How can a small protein grip a stretch of beta strands where greasy side chains lie among charged ones? It must cover the nonpolar patches without leaving buried polar groups short of partners. The target here is a nuclear transport factor 2 family protein from Burkholderiaceae, and the binder is an 83-residue minibinder that meets it with two helices and a loop.

Target sequence: MVPGAECCSAHLNKPCKEPPMNQENSAEVIIRARYQAWADALRERRFEWLDENLAHDYRFAARPYPDLRLNKADFIEADRKMQSADITIENVTARRVGEIILSLVIANVIESFAGDMGMHMPSLDEINHLVGGARLAYASAWRLVGDRWMCFDHYMIGRV

Starting binder: DDDDDDDDDDDDEDERLFAALMALADKLQDFIDDRLARYARTPGPDSPEGARAFMKRLREDTEKYQDKAEALYERLEARRRAR

Here is the predicted structure of the unmutated complex.
Amino acid sequence: MVPGAECCSAHLNKPCKEPPMNQENSAEVIIRARYQAWADALRERRFEWLDENLAHDYRFAARPYPDLRLNKADFIEADRKMQSADITIENVTARRVGEIILSLVIANVIESFAGDMGMHMPSLDEINHLVGGARLAYASAWRLVGDRWMCFDHYMIGRV
Amino acid sequence: DDDDDDDDDDDDEDERLFAALMALADKLQDFIDDRLARYARTPGPDSPEGARAFMKRLREDTEKYQDKAEALYERLEARRRAR
């Protein structure tokens, strides 16, 4: 069976109430894939990915640093200077309206030593479990440019 | 045999604080999902400008969740230092 050729609810019986579609909605699938690619690019220090996938008017702000305002170039430069982080996408909530997606992502960020080898310090895992310090919430806005969803507004809400 | 209530209190309190953080994250997710659903129903804000206005409002509305989360983290950090 090819699920993409037919929706699983093509049988005309009352499809399951749309909570599964909301949980698996296309915007959430898109944003999870976008954030996974973002995490992979940072892990592999492929900063050209950011240049190609952040919109020209991208802005980043973060609640823990209330004066921090980064445009696209500044954000990419900051990433070049920081140590690598291991990022795991825990949860994605997203909704699409036209050519805009708005999302909330919860991610676990485990800092690796200086991009040298992605060495994973076990103590960070213990801290994350105990205090949840690396569990971060992000809100983001994306727009469709051609066939590519590009992020243009990004906000770190903080630890959760 | 567990006369050292400090150890049991430490474990119980850490679990309670962590559970509070998880509950706060759940409330944040519910709050954001509600706001996203309202955005999806609202005529007119399907533009980059509308999205930025939504993001700005979201920053303002999530501040109290973050304040609570940081207070819980501060309590966990203080407890860890006291061990």

All structures are computed, and every outcome reflects how a prediction model rates the interface, not a measurement. Each trial makes its changes to the binder and is compared with the running best, initially the starting design.

## Trial 1: Positions 73 and 80

What do Y73->Q and R80->M do in helix 2? Y73 lies against target G132, R159 and V160 and hydrogen-bonds to the V160 backbone, while R80 grazes target L130.

Prediction: The variant is a much poorer predicted binder. Neither new residue keeps a steady contact. Losing the tyrosine's ring and hydrogen bond probably matters most, since R80 touched so little.

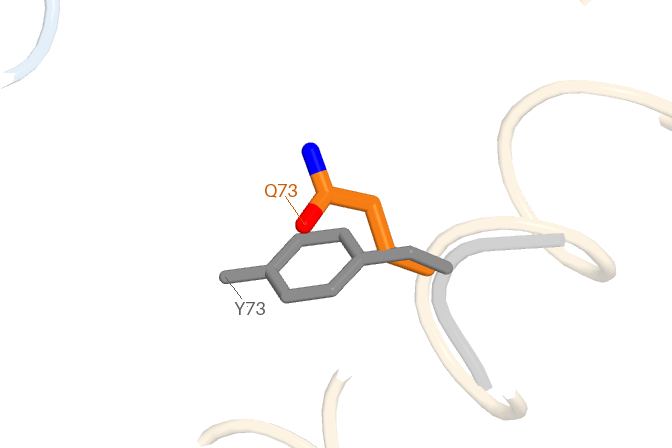
Y73->Q, with the old binder laid onto the new pose and no target residue near enough to draw; close-ups show old side chains gray, new ones orange and target residues blue. In every panel, a dashed line is a polar contact in that particular model; only those that persist from model to model count as bonds in the text.

## Trial 2: Positions 25, 52 and 66

What follows from A25->H, R52->A and Q66->L? A25 touches target V160. R52 forms salt bridges with target D57 and D153 and hydrogen-bonds to the D57 and F152 backbones. Q66 meets target R63, I157 and G158 and hydrogen-bonds to the R159 backbone.

Prediction: This is a far poorer predicted binder, and it cannot be placed reliably on the target. Alanine and leucine cannot supply those polar bonds, a plausible cause.

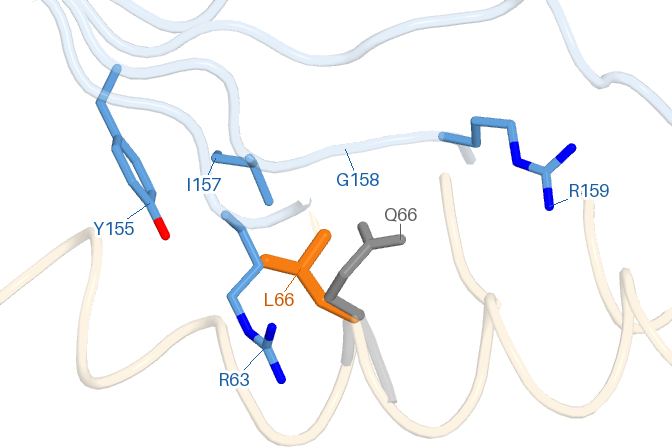
Q66->L, overlaid on the earlier pose, with target R63, Y155 and I157 to R159.

## Trial 3: Positions 21 and 69

How does the design fare with L21->I and A69->F? L21 in helix 1 has no regular partner, and A69 in helix 2 only brushes target R159.

Prediction: It is a better predicted binder and becomes the running best. F69 rests against target V160, which I21 also grazes. The ring may cover nonpolar surface that alanine cannot reach, though neither change is tested alone.

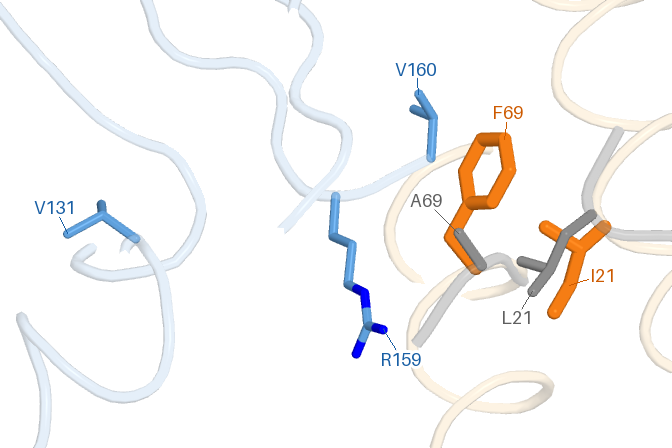
A69->F and L21->I with target V131, R159 and V160.

## Trial 4: Positions 39, 69 and 70

What about Y39->V, F69->K and E70->D? Y39 covers target V97 and L102, F69 touches target V160, and E70 pairs with target R63.

Prediction: A much poorer predicted binder results. V39 still reaches its partners and D70 keeps the salt bridge, but K69 trades the V160 contact for a hydrogen bond to the target's R159 backbone. Replacing a ring with a positive charge near that arginine may be the cost.

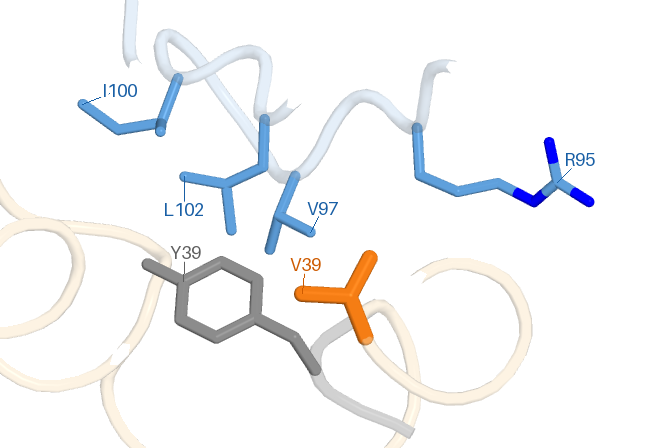
Y39->V with target R95, V97, I100 and L102.

## Trial 5: Positions 29, 33 and 36

How does helix 1 respond to Q29->M, D33->A and L36->Q? Q29 hydrogen-bonds to target N91 and touches L104 and I106. D33 pairs with target R95, and L36 lies on target T93, R95 and L102.

Prediction: The design is a better predicted binder, and all three changes carry forward into the running best. M29 lies against target N91, L104 and I106, A33 gives up the salt bridge, and Q36 hydrogen-bonds to the target backbone at T93 and L102. Methionine plausibly suits the greasy patch and glutamine the exposed backbone, but their shares cannot be separated.

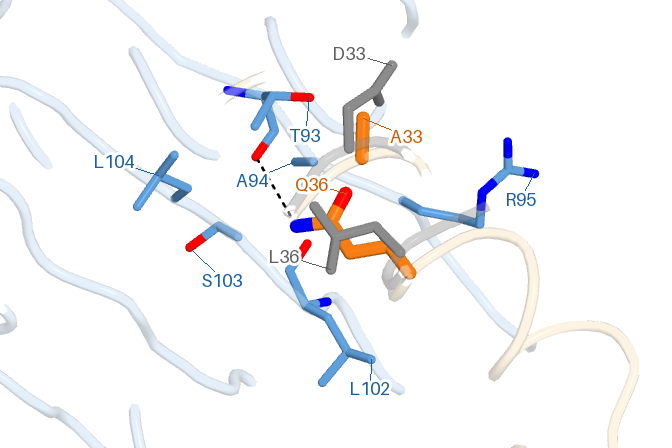
L36->Q and D33->A with target T93 to R95 and L102 to L104.

## Trial 6: Positions 46, 62 and 73

What happens with D46->W, T62->V and Y73->S? D46, in the loop, touches target V97 and G98 and hydrogen-bonds to the E99 backbone. T62 meets target I157, and Y73 holds target R159 and V160.

Prediction: The variant is a far poorer predicted binder. Its pose shifts, W46 keeps only target V97, V62 turns to target R63 and Y155, and S73 loses contact. As in trial 1, removing the tyrosine may contribute.

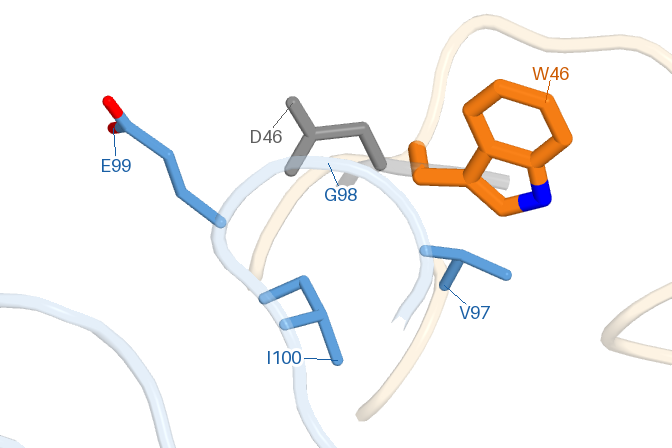
D46->W with target V97 to I100.

## Trial 7: Positions 21, 36 and 63

Where do I21->S, Q36->R and E63->M lead? I21 skims target V160, Q36 bonds to the target backbone, and E63 forms a salt bridge with target R63.

Prediction: They give a much poorer predicted binder. S21 loses contact, R36 hydrogen-bonds to target N91 instead, and M63 touches target R63 without balancing its charge. M29 also leaves target N91 and I106, perhaps displaced by the long arginine.

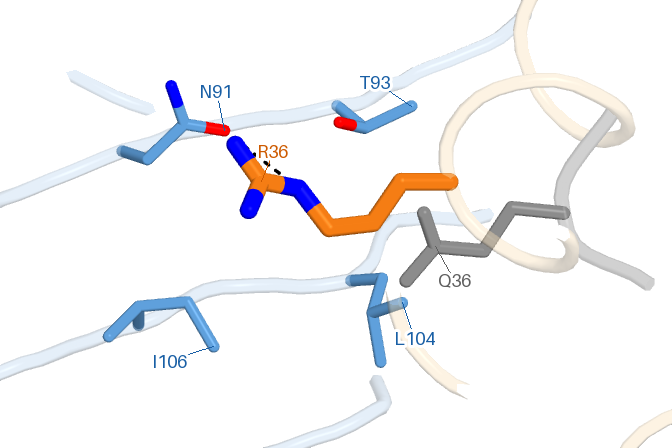
Q36->R, the old binder overlaid on the new pose, with target N91, T93, L104 and I106.

## Trial 8: Positions 32, 47 and 62

What comes of I32->V, S47->L and T62->I? I32 sits on target L104, S47 brushes target I100, and T62 touches target I157.

Prediction: The result is a far poorer predicted binder. V32 keeps target L104, L47 reaches V97 and I100, and I62 adds R63 and Y155. Q36 loses its bond to target T93, but the contacts do not clearly explain so large a drop.

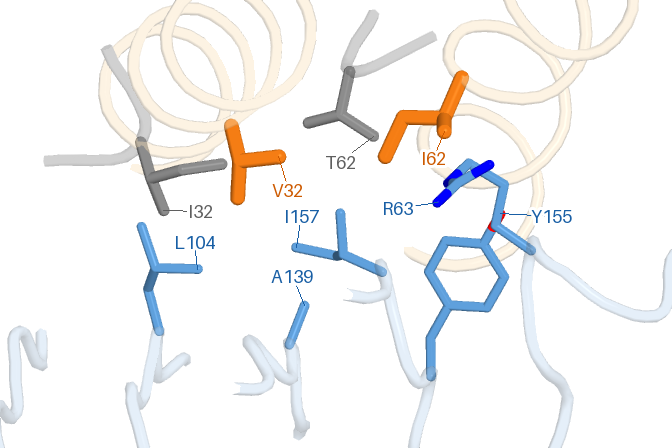
T62->I and I32->V with target R63, L104, A139, Y155 and I157.

## Trial 9: Positions 39 and 77

What is the effect of Y39->H and E77->D? Y39 now rests on target L102, and E77 pairs with target R159.

Prediction: The variant is a comparable predicted binder, and the running best stays. Both contacts survive, suggesting that a smaller ring and a shorter acid can do the same jobs.

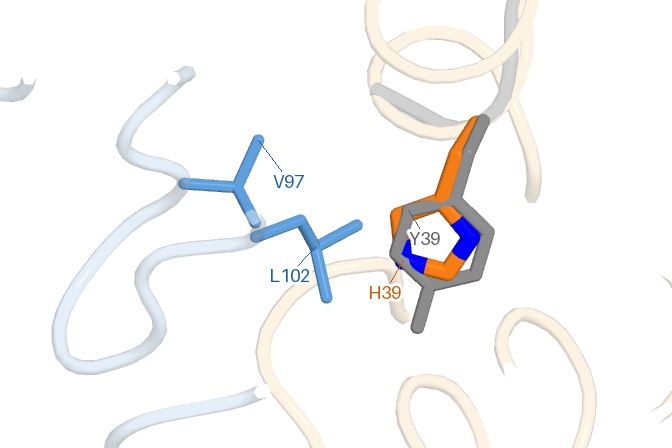
Y39->H with target V97 and L102.

## Trial 10: Positions 39, 48 and 67

What if Y39->H comes with P48->M and D67->E? Y39 touches target L102, P48 lies against target I100 and F152, and D67 pairs with target R63.

Prediction: This is neither a better nor a poorer predicted binder, so nothing carries forward. H39 keeps target L102, M48 meets R143 and F152, and E67 only grazes R63. The lost salt bridge may be dispensable because binder E63 and E70 can also serve that arginine.

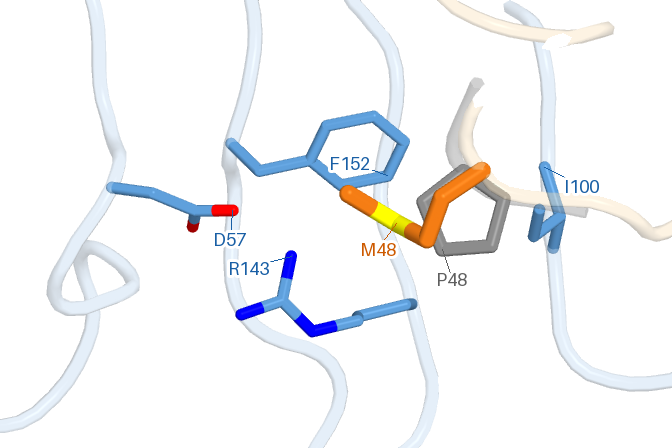
P48->M with target D57, I100, R143 and F152.

## Trial 11: Positions 55, 66 and 69

How does helix 2 take M55->Q, Q66->D and F69->Y? M55 spreads over target A139 to A141, D153 and H154. Q66 bonds to the target's R159 backbone, and F69 covers target V160.

Prediction: The design is a much poorer predicted binder. In a shifted pose, Q55 hydrogen-bonds to target A139 and D153, while D66 and Y69 both turn to target R63. The new polar bonds apparently cannot repay the lost packing and backbone bond.

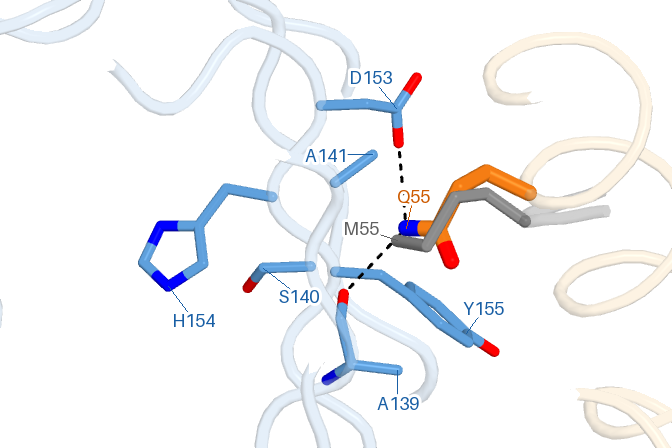
M55->Q with target A139 to A141 and D153 to Y155.

## Trial 12: Positions 21, 36 and 52

What do I21->L, Q36->I and R52->V bring? I21 grazes target V160, Q36 bonds to the target backbone, and R52 bridges target D57 and D153.

Prediction: They make a far poorer predicted binder. L21 loses contact, I36 touches target R95 and L102 to L104 without hydrogen bonds, and V52 retains only target F152. The arginine's lost network is a likely cause, consistent with trial 2.

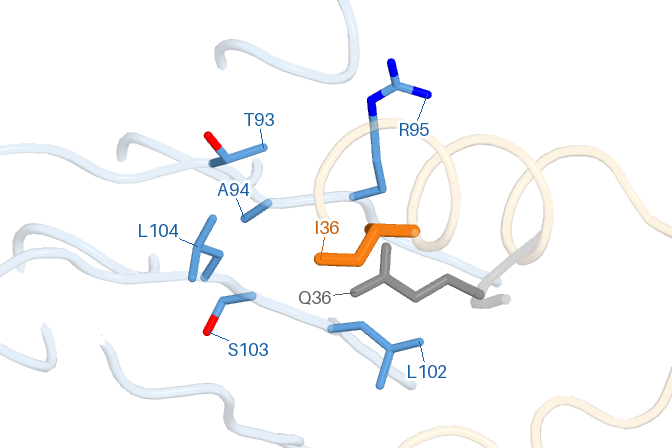
Q36->I with target T93 to R95 and L102 to L104.

## Trial 13: Positions 45 and 55

What happens after P45->S and M55->L? P45 leans on target V97, and M55 covers the strands around target A141 and D153.

Prediction: The variant is a similar predicted binder and is not kept. S45 touches the target only lightly, while L55 retains target S140, A141 and D153, probably because leucine is also a sizeable nonpolar residue. Q36 loses its backbone bonds here, so these seem not to be essential.

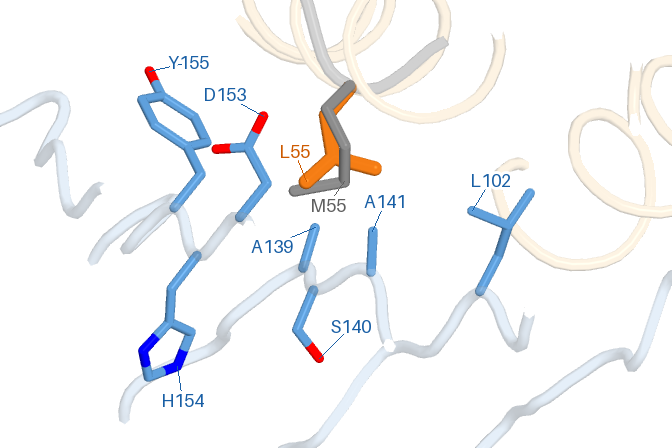
M55->L with target L102, A139 to A141 and D153 to Y155.

## Trial 14: Positions 28, 48 and 51

How do L28->N, P48->S and A51->S play out? L28 skims target A137 and V160. P48 and A51 both touch target F152, and P48 also meets I100.

Prediction: A much poorer predicted binder emerges. N28 brushes target I157, S48 hydrogen-bonds to target R143, and S51 makes only glancing contacts. Small polar residues probably cover the F152 ring badly, whereas methionine at 48 was tolerated.

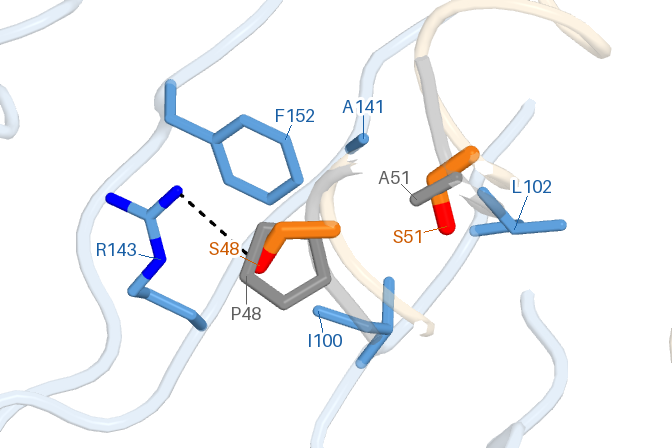
P48->S and A51->S with target I100, L102, A141, R143 and F152.

## Trial 15: Positions 32 and 47

What do I32->V and S47->L do on their own? I32 rests on target L104, and S47 grazes target I100.

Prediction: The design is about as good a predicted binder as the running best, which stays. V32 keeps target L104 and L47 settles against I100. This singles out T62->I as the damaging addition in trial 8. Valine at 62 also appeared in a poorer design, so the position may favor threonine's hydroxyl over a purely nonpolar branch.

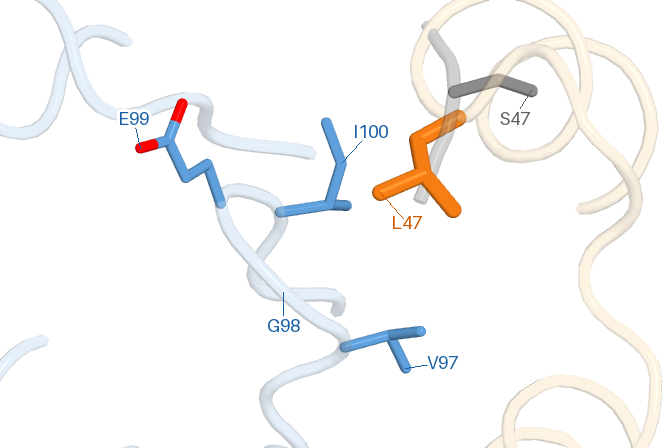
S47->L with target V97 to I100.

## Trial 16: Positions 52, 54 and 59

What results from R52->M, F54->I and R59->Q? R52 pairs with target D57 and D153, and F54 lies on target L102. Binder R59 touches target Y155 and sits near the like-charged target R69.

Prediction: It is a far poorer predicted binder, with no dependable placement. Any relief of repulsion is seemingly outweighed, perhaps because methionine cannot replace the charge of R52.

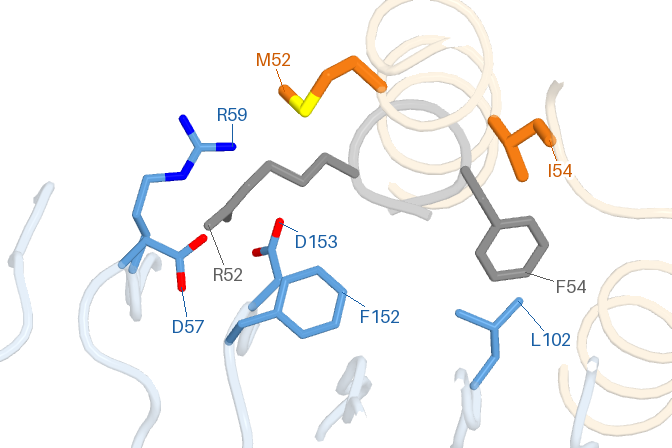
R52->M and F54->I, overlaid on the earlier pose, with target D57, R59, L102, F152 and D153.

## Trial 17: Positions 46 and 51

What about D46->L with A51->E? D46 contacts the target's V97 to E99 stretch, and A51 sits against target F152.

Prediction: The pair gives a much poorer predicted binder. It docks differently, with L46 out of contact and E51 pairing with target R143 near the like-charged D57. Glutamate may be too large and too charged for alanine's place.

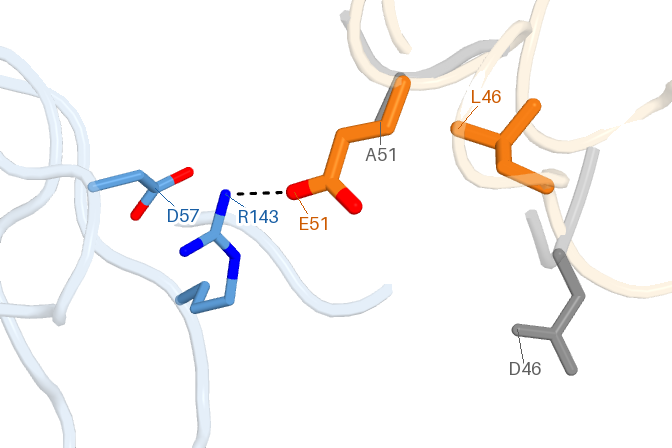
A51->E and D46->L, the old binder overlaid on the new pose, with target D57 and R143.

## Trial 18: Positions 58 and 66

How does the design respond to L58->E and Q66->S? L58 brushes target A139, and Q66 reaches across target I157 and G158 to the R159 backbone.

Prediction: This variant is a far poorer predicted binder, and its position on the target is uncertain. Serine is probably too short for the backbone bond, and glutamate may bury an unpaired charge.

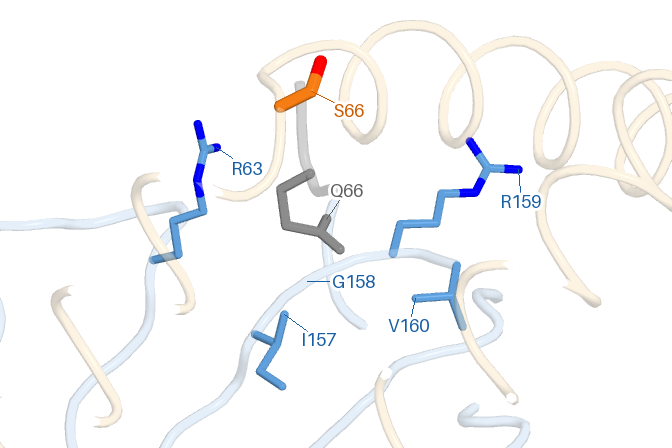
Q66->S, overlaid on the earlier pose, with target R63 and I157 to V160.

## What this target wants

The overall best is the trial 5 design, carrying L21->I, Q29->M, D33->A, L36->Q and A69->F. It is a far better predicted binder than the start, with a confidently modelled interface.

Final binder: DDDDDDDDDDDDEDERLFAAIMALADKLMDFIADRQARYARTPGPDSPEGARAFMKRLREDTEKYQDKFEALYERLEARRRAR

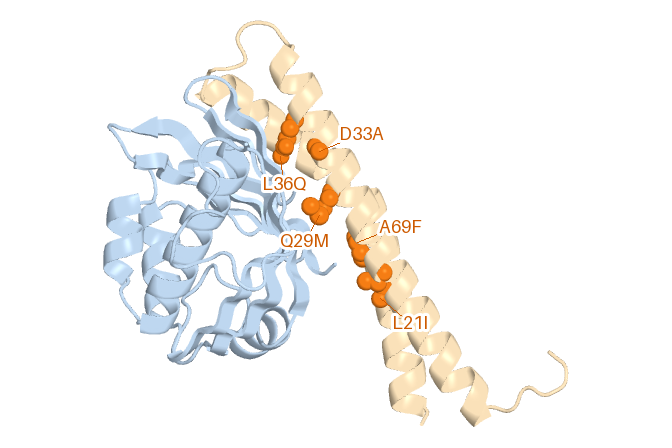
The final complex, target pale blue and binder pale orange, with side chains that differ from the start as orange spheres.

The predictions favor nonpolar cover for the target's greasy patches: binder M29 and isoleucine or valine at 32 over target L104, proline or methionine at 48 and alanine at 51 beside target F152, methionine or leucine at 55, and F69 against target V160.

They also favor well-placed polar groups: binder R52 at target D57 and D153, Q36, Q66 and Y73 at the target backbone, and acids facing target R63 and R159. Every variant replacing R52, Q66 or Y73 is a much poorer predicted binder, although each carries other changes too.

Binder positions 39, 45, 47, 67 and 77 allow some latitude. The clearest single change to avoid is T62->I. With less certainty, the predictions also disfavor polar residues at 51, 55 and 69, charge at 58, and large nonpolar replacements for D46.